# Fitting a minibinder to an aromatic patch on a sulfurtransferase

The site on this gammaproteobacterial sulfurtransferase poses a mixed chemical problem. Aromatic and aliphatic side chains lie beside basic and polar ones, so a binder must cover a greasy surface while accommodating groups that prefer water or a hydrogen-bond partner. Every structure here is computed, and each mutation's effect is inferred from those predictions rather than measured.

Target sequence: MVKHYRVDEEGFLEDPADWDEAFVLLVAAQDSVDLDPERWELINTTRAFYSQYGFSPSMRPLTKFIGITLGPEKGRSIYLMQLFPPNPARALSKLAGLHKPKNCL

Starting binder: SLSKKIKEFIKQIRLAIYIFMEEEEEEEGEGDDDDDDEEFTEEDAEQAVLALRRIFKKFLEEEEQQ

Here is the predicted structure of the unmutated complex.
Amino acid sequence: MVKHYRVDEEGFLEDPADWDEAFVLLVAAQDSVDLDPERWELINTTRAFYSQYGFSPSMRPLTKFIGITLGPEKGRSIYLMQLFPPNPARALSKLAGLHKPKNCL
Amino acid sequence: SLSKKIKEFIKQIRLAIYIFMEEEEEEEGEGDDDDDDEEFTEEDAEQAVLALRRIFKKFLEEEEQQ
């Protein structure tokens, strides 16, 4: 049952169309991320951003999009930092099977 | 059908302007540790352009199919 994913040198999925929930589980295990409902909804919302705009979000548009989608209390950088330190935009894009966002800090 | 498509197009443009171009709304003075996450950068401008082009492209593709 080992599914083979094409990933780049940092573990980002090469083709977002190959993404599935098993990929999320694989990356989370590799990066020691606890997958709970709060983290899952952020991952899914990040994929929704990609579906809408066609690229991986940087931190500023990501927080705005999450705020519109999930509520203003979740669309804050400190909320994202608490769940995906130290670089939420990078972690979310990786887990969501998207391209590495530009200017990953 | 056309009116509905135009309304959706305008909605997407307004959302993109908010998401990519407007400032953060913390002027209410909570005075926390915010920083460069709120600065409008060249990358933000590039992403805004990419988002607007995608919205326009989708609208034109839908109109062509009408």

The 66-residue binder has two helices joined by a long acidic loop. Its first helix places Y18, I19 and F20 against a target surface formed by F49, Y53, F55, P61, K64, F65 and I68. Its second helix runs from target K102 and N103, past F55, to Q52. Each variant is made from the current lead and compared with it, beginning with the starting binder.

## The second helix along target Y53 and F55

With R to F at position 54, the binder is predicted to bind the target more avidly. The arginine hydrogen-bonds to the backbone of target S51 and Q52 and rests against Y53 and G54. The phenylalanine gives up those bonds and lies across target Q52, Y53 and G54. A flat ring plausibly suits the surface that glycine leaves open, and it is easier to shield from water than a charge. Elsewhere, binder I55 meets target Y53 and binder E46 pairs with target K102, while binder Q12 loses its hydrogen bond to target Q52. This variant becomes the current lead.

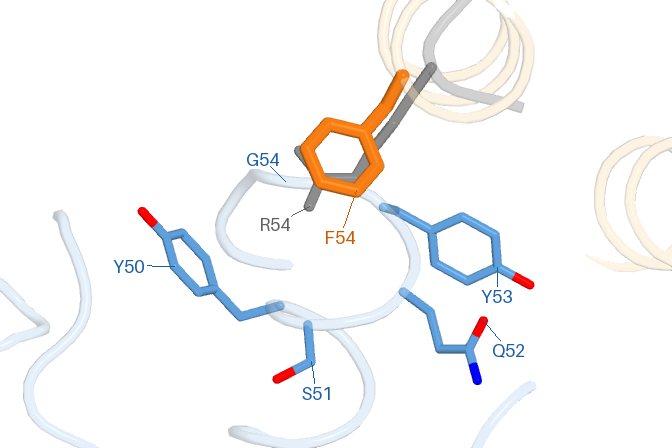
R to F at binder position 54 beside target S51, Q52, Y53 and G54, with the old side chain gray, the new one orange and target residues blue. In every panel, a dashed line is a polar contact in that particular model; the text goes by what most predictions agree on, which may be fewer bonds.

The short version for E to Q at position 43 with L to R at position 50: likely no change in predicted binding. The glutamine keeps the glutamate's hydrogen bond to target N103, though not its packing, so that bond appears not to need a charge. The arginine touches target F55 as the leucine does, presumably through its aliphatic stem. Neither mutation is kept.

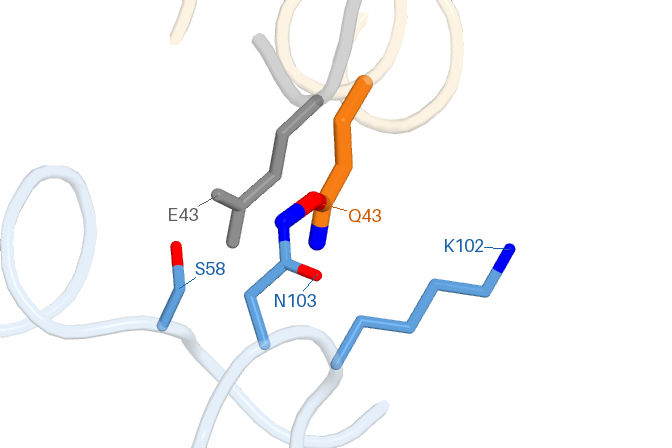
E to Q at binder position 43, with target S58, K102 and N103.

## The aromatic patch and its edges

F to M at position 20 with F to I at position 54: likely a far poorer binder than the current lead, by prediction. Binder F20 sits among target F49, Y53, F55 and P61, and binder F54 covers target Q52 through G54. Without these rings, the binder has no reliable placement. Both replacements are hydrophobic, which suggests that shape matters at one or both positions. The current lead stands.

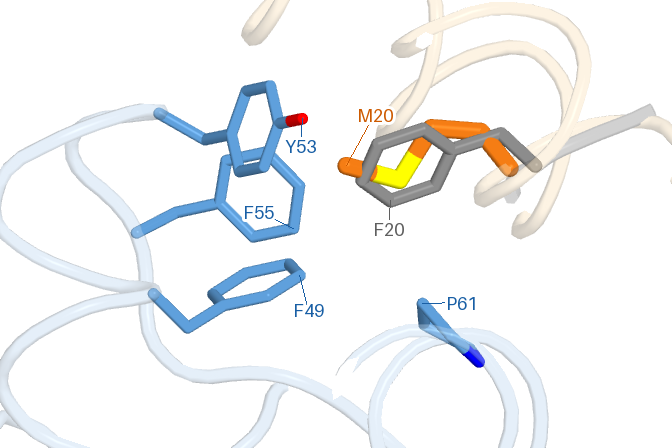
F to M at binder position 20, with target F49, Y53, F55 and P61.

With L to F at position 50 and I to E at position 55, the modelled binder may well bind less avidly. The new ring retains the leucine's contact with target F55 and also reaches G54. The glutamate trades the isoleucine's packing against target Y53 for a hydrogen bond to Q52, and binder Q12 regains its own bond to that residue. These polar gains may not repay the lost nonpolar cover, although this pair alone cannot assign the cause. Both mutations are dropped.

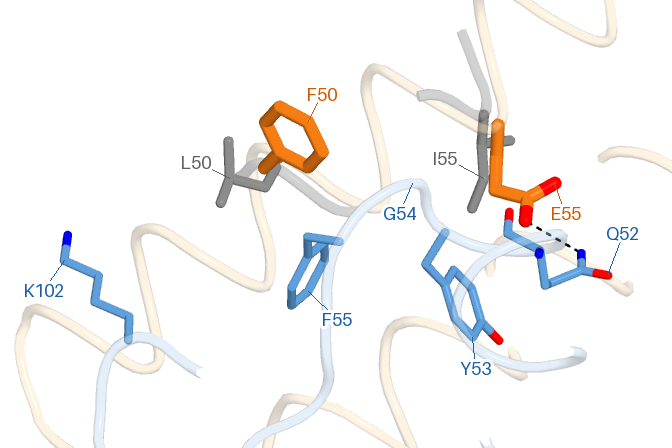
L to F at binder position 50 and I to E at 55, with target Q52, Y53, G54 and F55.

For I to N at position 19, the short version is much worse predicted binding. The isoleucine nestles among target Y53, P61, F65 and I68. The asparagine still touches F65 and I68 and hydrogen-bonds to the F65 backbone, but loses Y53 and P61. New contacts from binder D44 to target R60 and binder Q47 to target P61 do not compensate. Burying an amide among nonpolar groups is the probable cost, and the isoleucine stays.

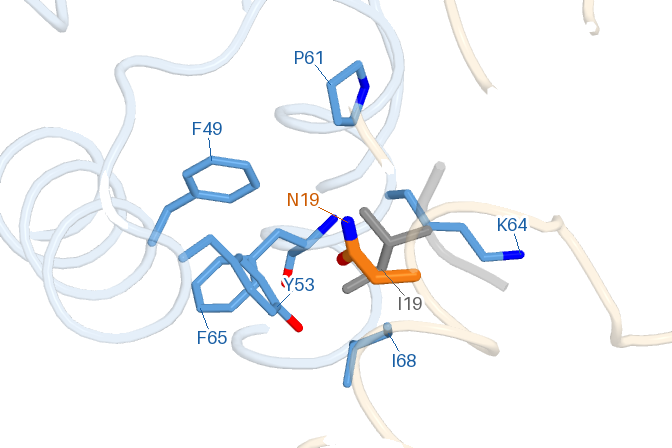
I to N at binder position 19, with target Y53, P61, F65 and I68.

L to F at position 50 with F to Y at position 54: the prediction is a binder on par with the current lead. Binder F50 again adds target G54 to its F55 contact, and binder Y54 covers the same Q52 to G54 stretch as the phenylalanine. Since F50 is tolerated here, the earlier loss points toward the glutamate at binder position 55. The current lead is unchanged.

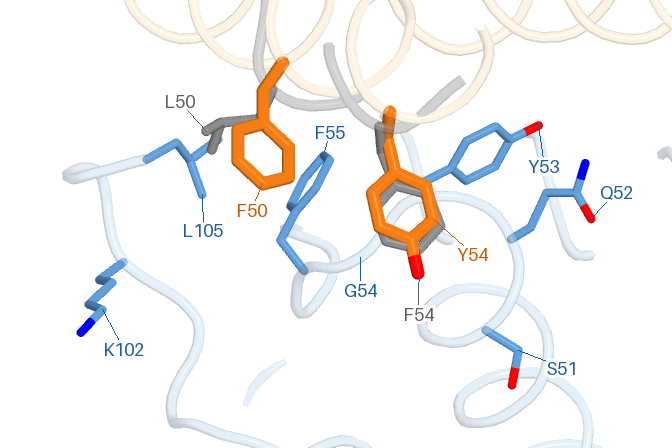
F to Y at binder position 54 and L to F at 50, with target Q52, Y53, G54 and F55.

## Around target F55, S58 and P61

With A to R at position 16 and Q to D at position 47, the binder is expected to bind far less avidly. The alanine only grazes target Y53, while the glutamine leans on target F55 and hydrogen-bonds to S58. The variant yields no trustworthy complex and is discarded. Arginine may crowd a tight space, or aspartate may be too short for the glutamine's job; the pair leaves both possibilities open.

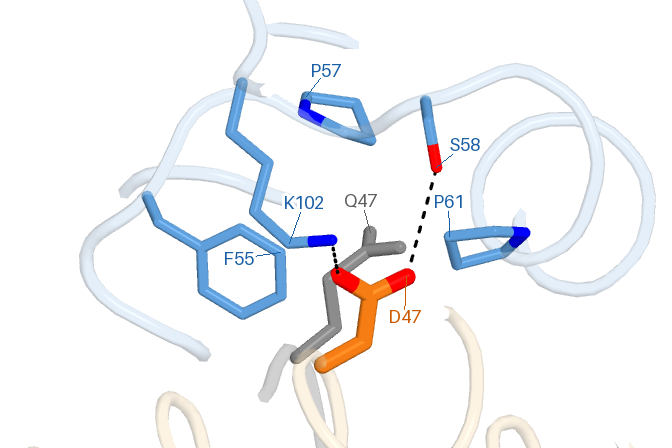
Q to D at binder position 47, with target F55, S58 and P61.

The short version for Q to R at position 47: computed binding is likely unchanged. Arginine preserves both the packing against target F55 and the hydrogen bond to S58. Like glutamine, it has a flexible stem ending in a polar group, which seems sufficient here. The current lead keeps its glutamine.

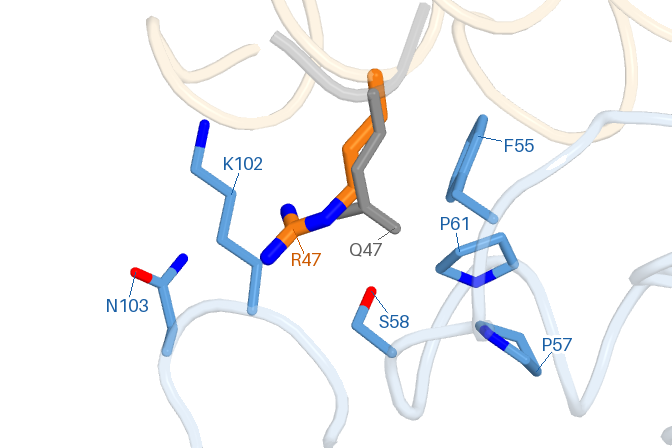
Q to R at binder position 47, with target F55, S58 and P61.

I to F at position 19 with F to W at position 20: a much poorer predicted binder than the current lead. The original pair fits around target Y53 and P61, with binder I19 extending to target F65 and I68, and binder F20 to target F49 and F55. Enlarging both leaves no dependable binding arrangement. Overfilling is a reasonable inference, though either mutation could be responsible, and neither is retained.

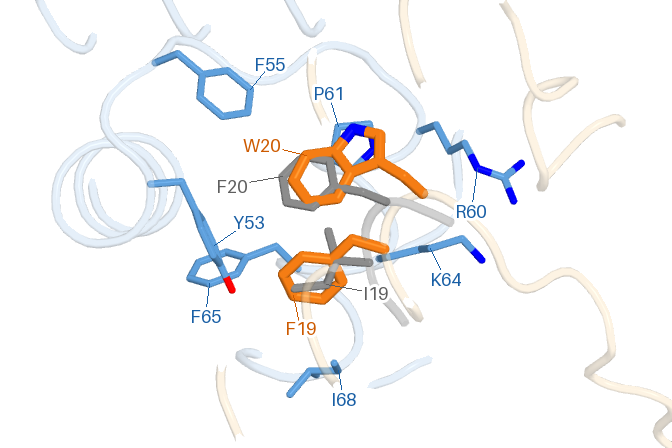
I to F at binder position 19 and F to W at 20, with target Y53, F55, P61 and F65.

## The shared surface of target Y53 and F55

With F to Y at position 20 and A to S at position 51, the prediction is that the binder holds on far less avidly. Binder F20 and A51 both press against target Y53 and F55, and each mutation adds a hydroxyl to that nonpolar contact. The binder no longer docks convincingly. A buried hydroxyl without a partner could explain this at either position. The current lead remains.

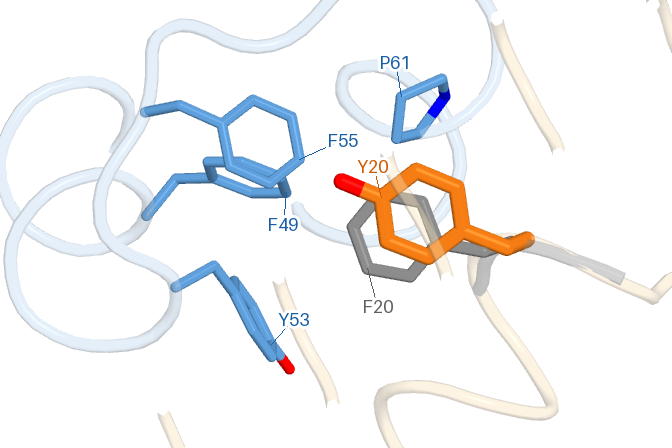
F to Y at binder position 20, with target F49, Y53, F55 and P61.

In short, D to E at position 44 with A to M at position 51 gives much worse expected binding. In the current lead, the aspartate forms a salt bridge with target R60 and the alanine tucks against target Y53 and F55. Both replacements are longer, and no credible placement emerges to show what they touch. The variant is set aside.

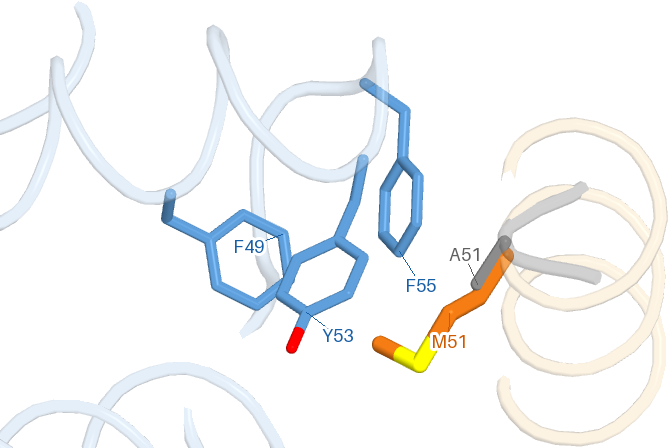
A to M at binder position 51, with target F49, Y53 and F55.

## Target R60 and the neighboring hydrophobic pocket

D to E at position 44 alone: likely a match for the current lead in predicted binding. The glutamate maintains the salt bridge with target R60, whose flexible side chain can presumably accommodate either acid. This implicates the methionine in the preceding variant and suggests that binder position 51 has little spare room. The aspartate stays.

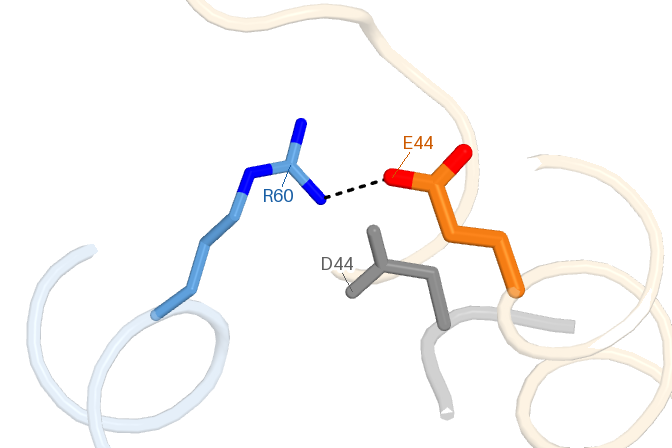
D to E at binder position 44, with target R60.

With I to V at position 19 and F to V at position 40, the modelled binder may well bind more avidly. Binder V19 keeps target P61 and F65 but gives up the isoleucine's contacts with Y53 and I68. In the loop, binder F40 has no consistent target partner, and V40 just brushes target R60. The salt bridge from binder E46 to target K102 disappears. These contacts do not explain the gain, and neither mutation can be credited alone, though valine preserves the compact, nonpolar character of position 19. Both enter the current lead.

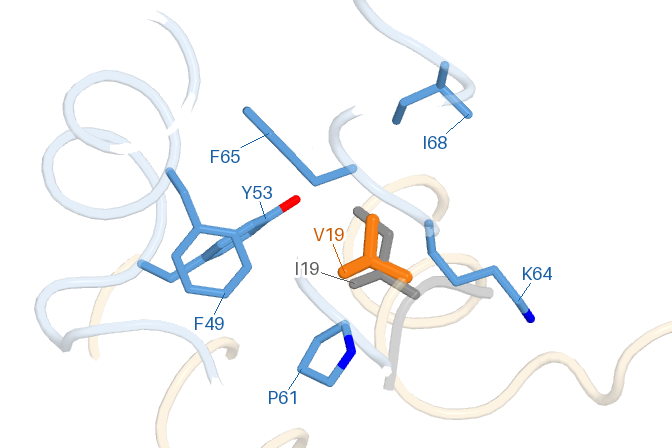
I to V at binder position 19, with target Y53, P61, F65 and I68.

## The acidic loop and the binder's periphery

The short version for E to S at position 24: no likely shift in predicted binding. Both side chains only skim target K64, so the glutamate's charge appears to contribute little. Binder K58 picks up a hydrogen bond to the backbone of target Q52 without evident benefit. The mutation is not adopted.

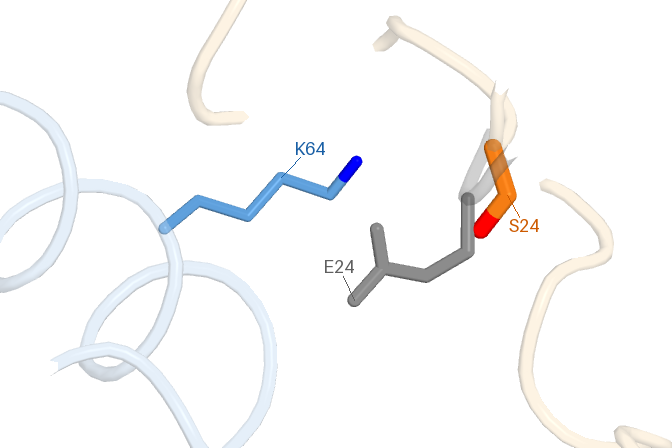
E to S at binder position 24, with target K64.

D to S at position 35: a binder expected to be level with the current lead. Neither residue has a lasting target contact, and removing one charge from such an acidic loop probably alters little. The current lead carries on.

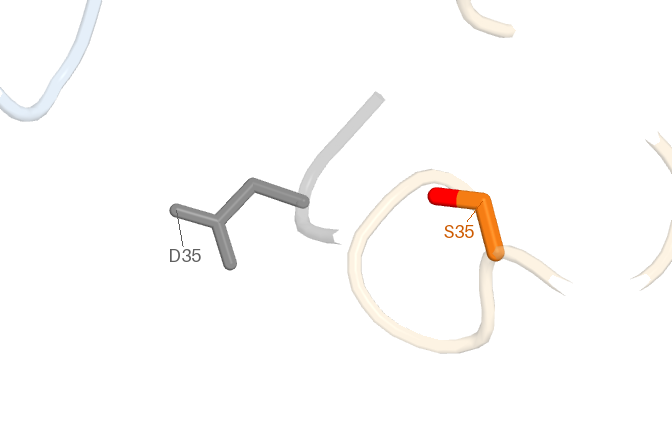
D to S at binder position 35, with the old binder laid onto the new pose and no target residue close enough to draw.

With I to L at position 10 and E to S at position 24, the binder is predicted to bind much as before. Position 10, in the first helix, stays clear of the target with either side chain. The serine lightly touches target R60 as well as K64, but remains marginal to the interface. Neither mutation is carried forward.

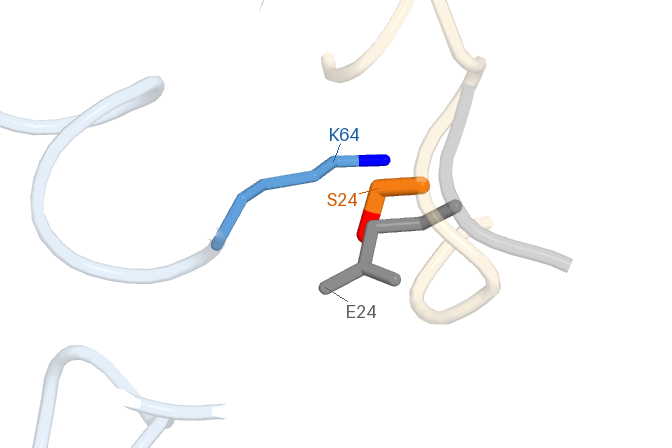
E to S at binder position 24, with target K64.

For K to L at position 5 with Q to A at position 65, the short version is likely better binding in the prediction. Neither position contacts the target steadily, before or after, so the interface offers no explanation. Leucine and alanine both favor helices and might steady the binder's fold, but that is conjecture. The pair joins the current lead.

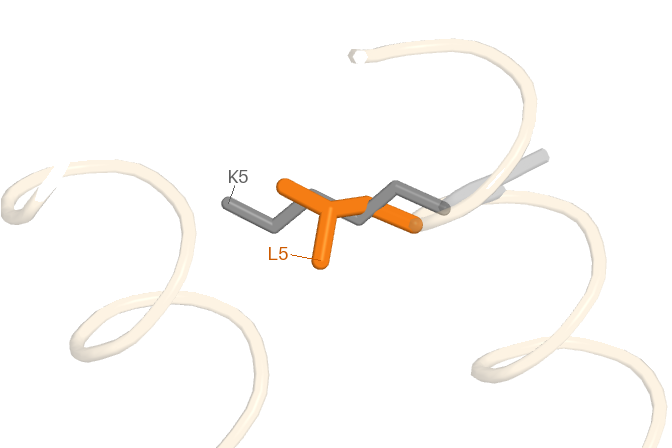
K to L at binder position 5, with no target residue close enough to draw.

## The resulting complex

The best design overall carries K to L at position 5, I to V at 19, F to V at 40, R to F at 54 and Q to A at 65. It is predicted to bind far better than the starting binder, with a confidently modelled interface in which binder E46 again pairs with target K102.

Final binder: SLSKLIKEFIKQIRLAIYVFMEEEEEEEGEGDDDDDDEEVTEEDAEQAVLALRFIFKKFLEEEEAQ

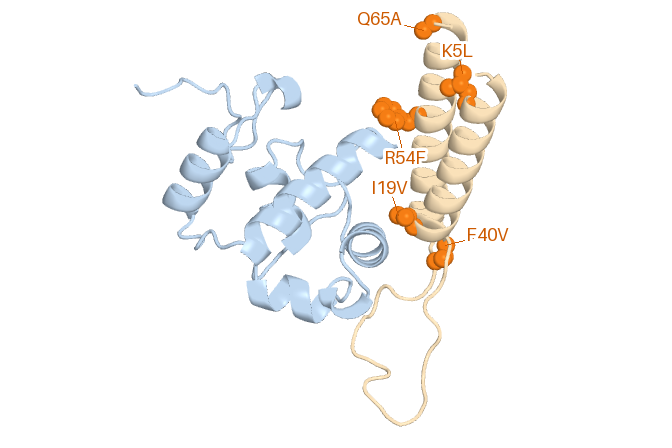
The whole final complex, with the target pale blue, the binder pale orange and side chains that differ from the start as orange spheres.

## What this target wants

The predictions favor a closely fitted nonpolar core. Binder F20 sits among target F49, Y53, F55 and P61, and binder A51 provides a small side chain against target Y53 and F55. Binder position 19 suits valine or isoleucine near target P61 and F65, while binder Y18 covers target K64 and I68. An aromatic ring at binder position 54 is favored over arginine for the target's Q52 to G54 stretch, with a hydrophobic neighbor at 55 against target Y53.

The rim is more permissive. Binder position 44 accepts either acid opposite target R60, and position 47 takes glutamine or arginine beside target F55. Position 50 tolerates leucine, arginine or phenylalanine against that same ring. Binder E43 hydrogen-bonds to target N103, and binder E22 makes backbone hydrogen bonds with target R60 and K64.

The predictions argue against asparagine at binder position 19, bulk at 51 and, less directly, an acid at 55. Every variant that replaces binder F20 fares far worse, although each carries a second mutation; the same caveat applies to arginine at 16 and aspartate at 47. Above all, the modelled interface disfavors trading well-fitted nonpolar contact for an extra hydrogen bond.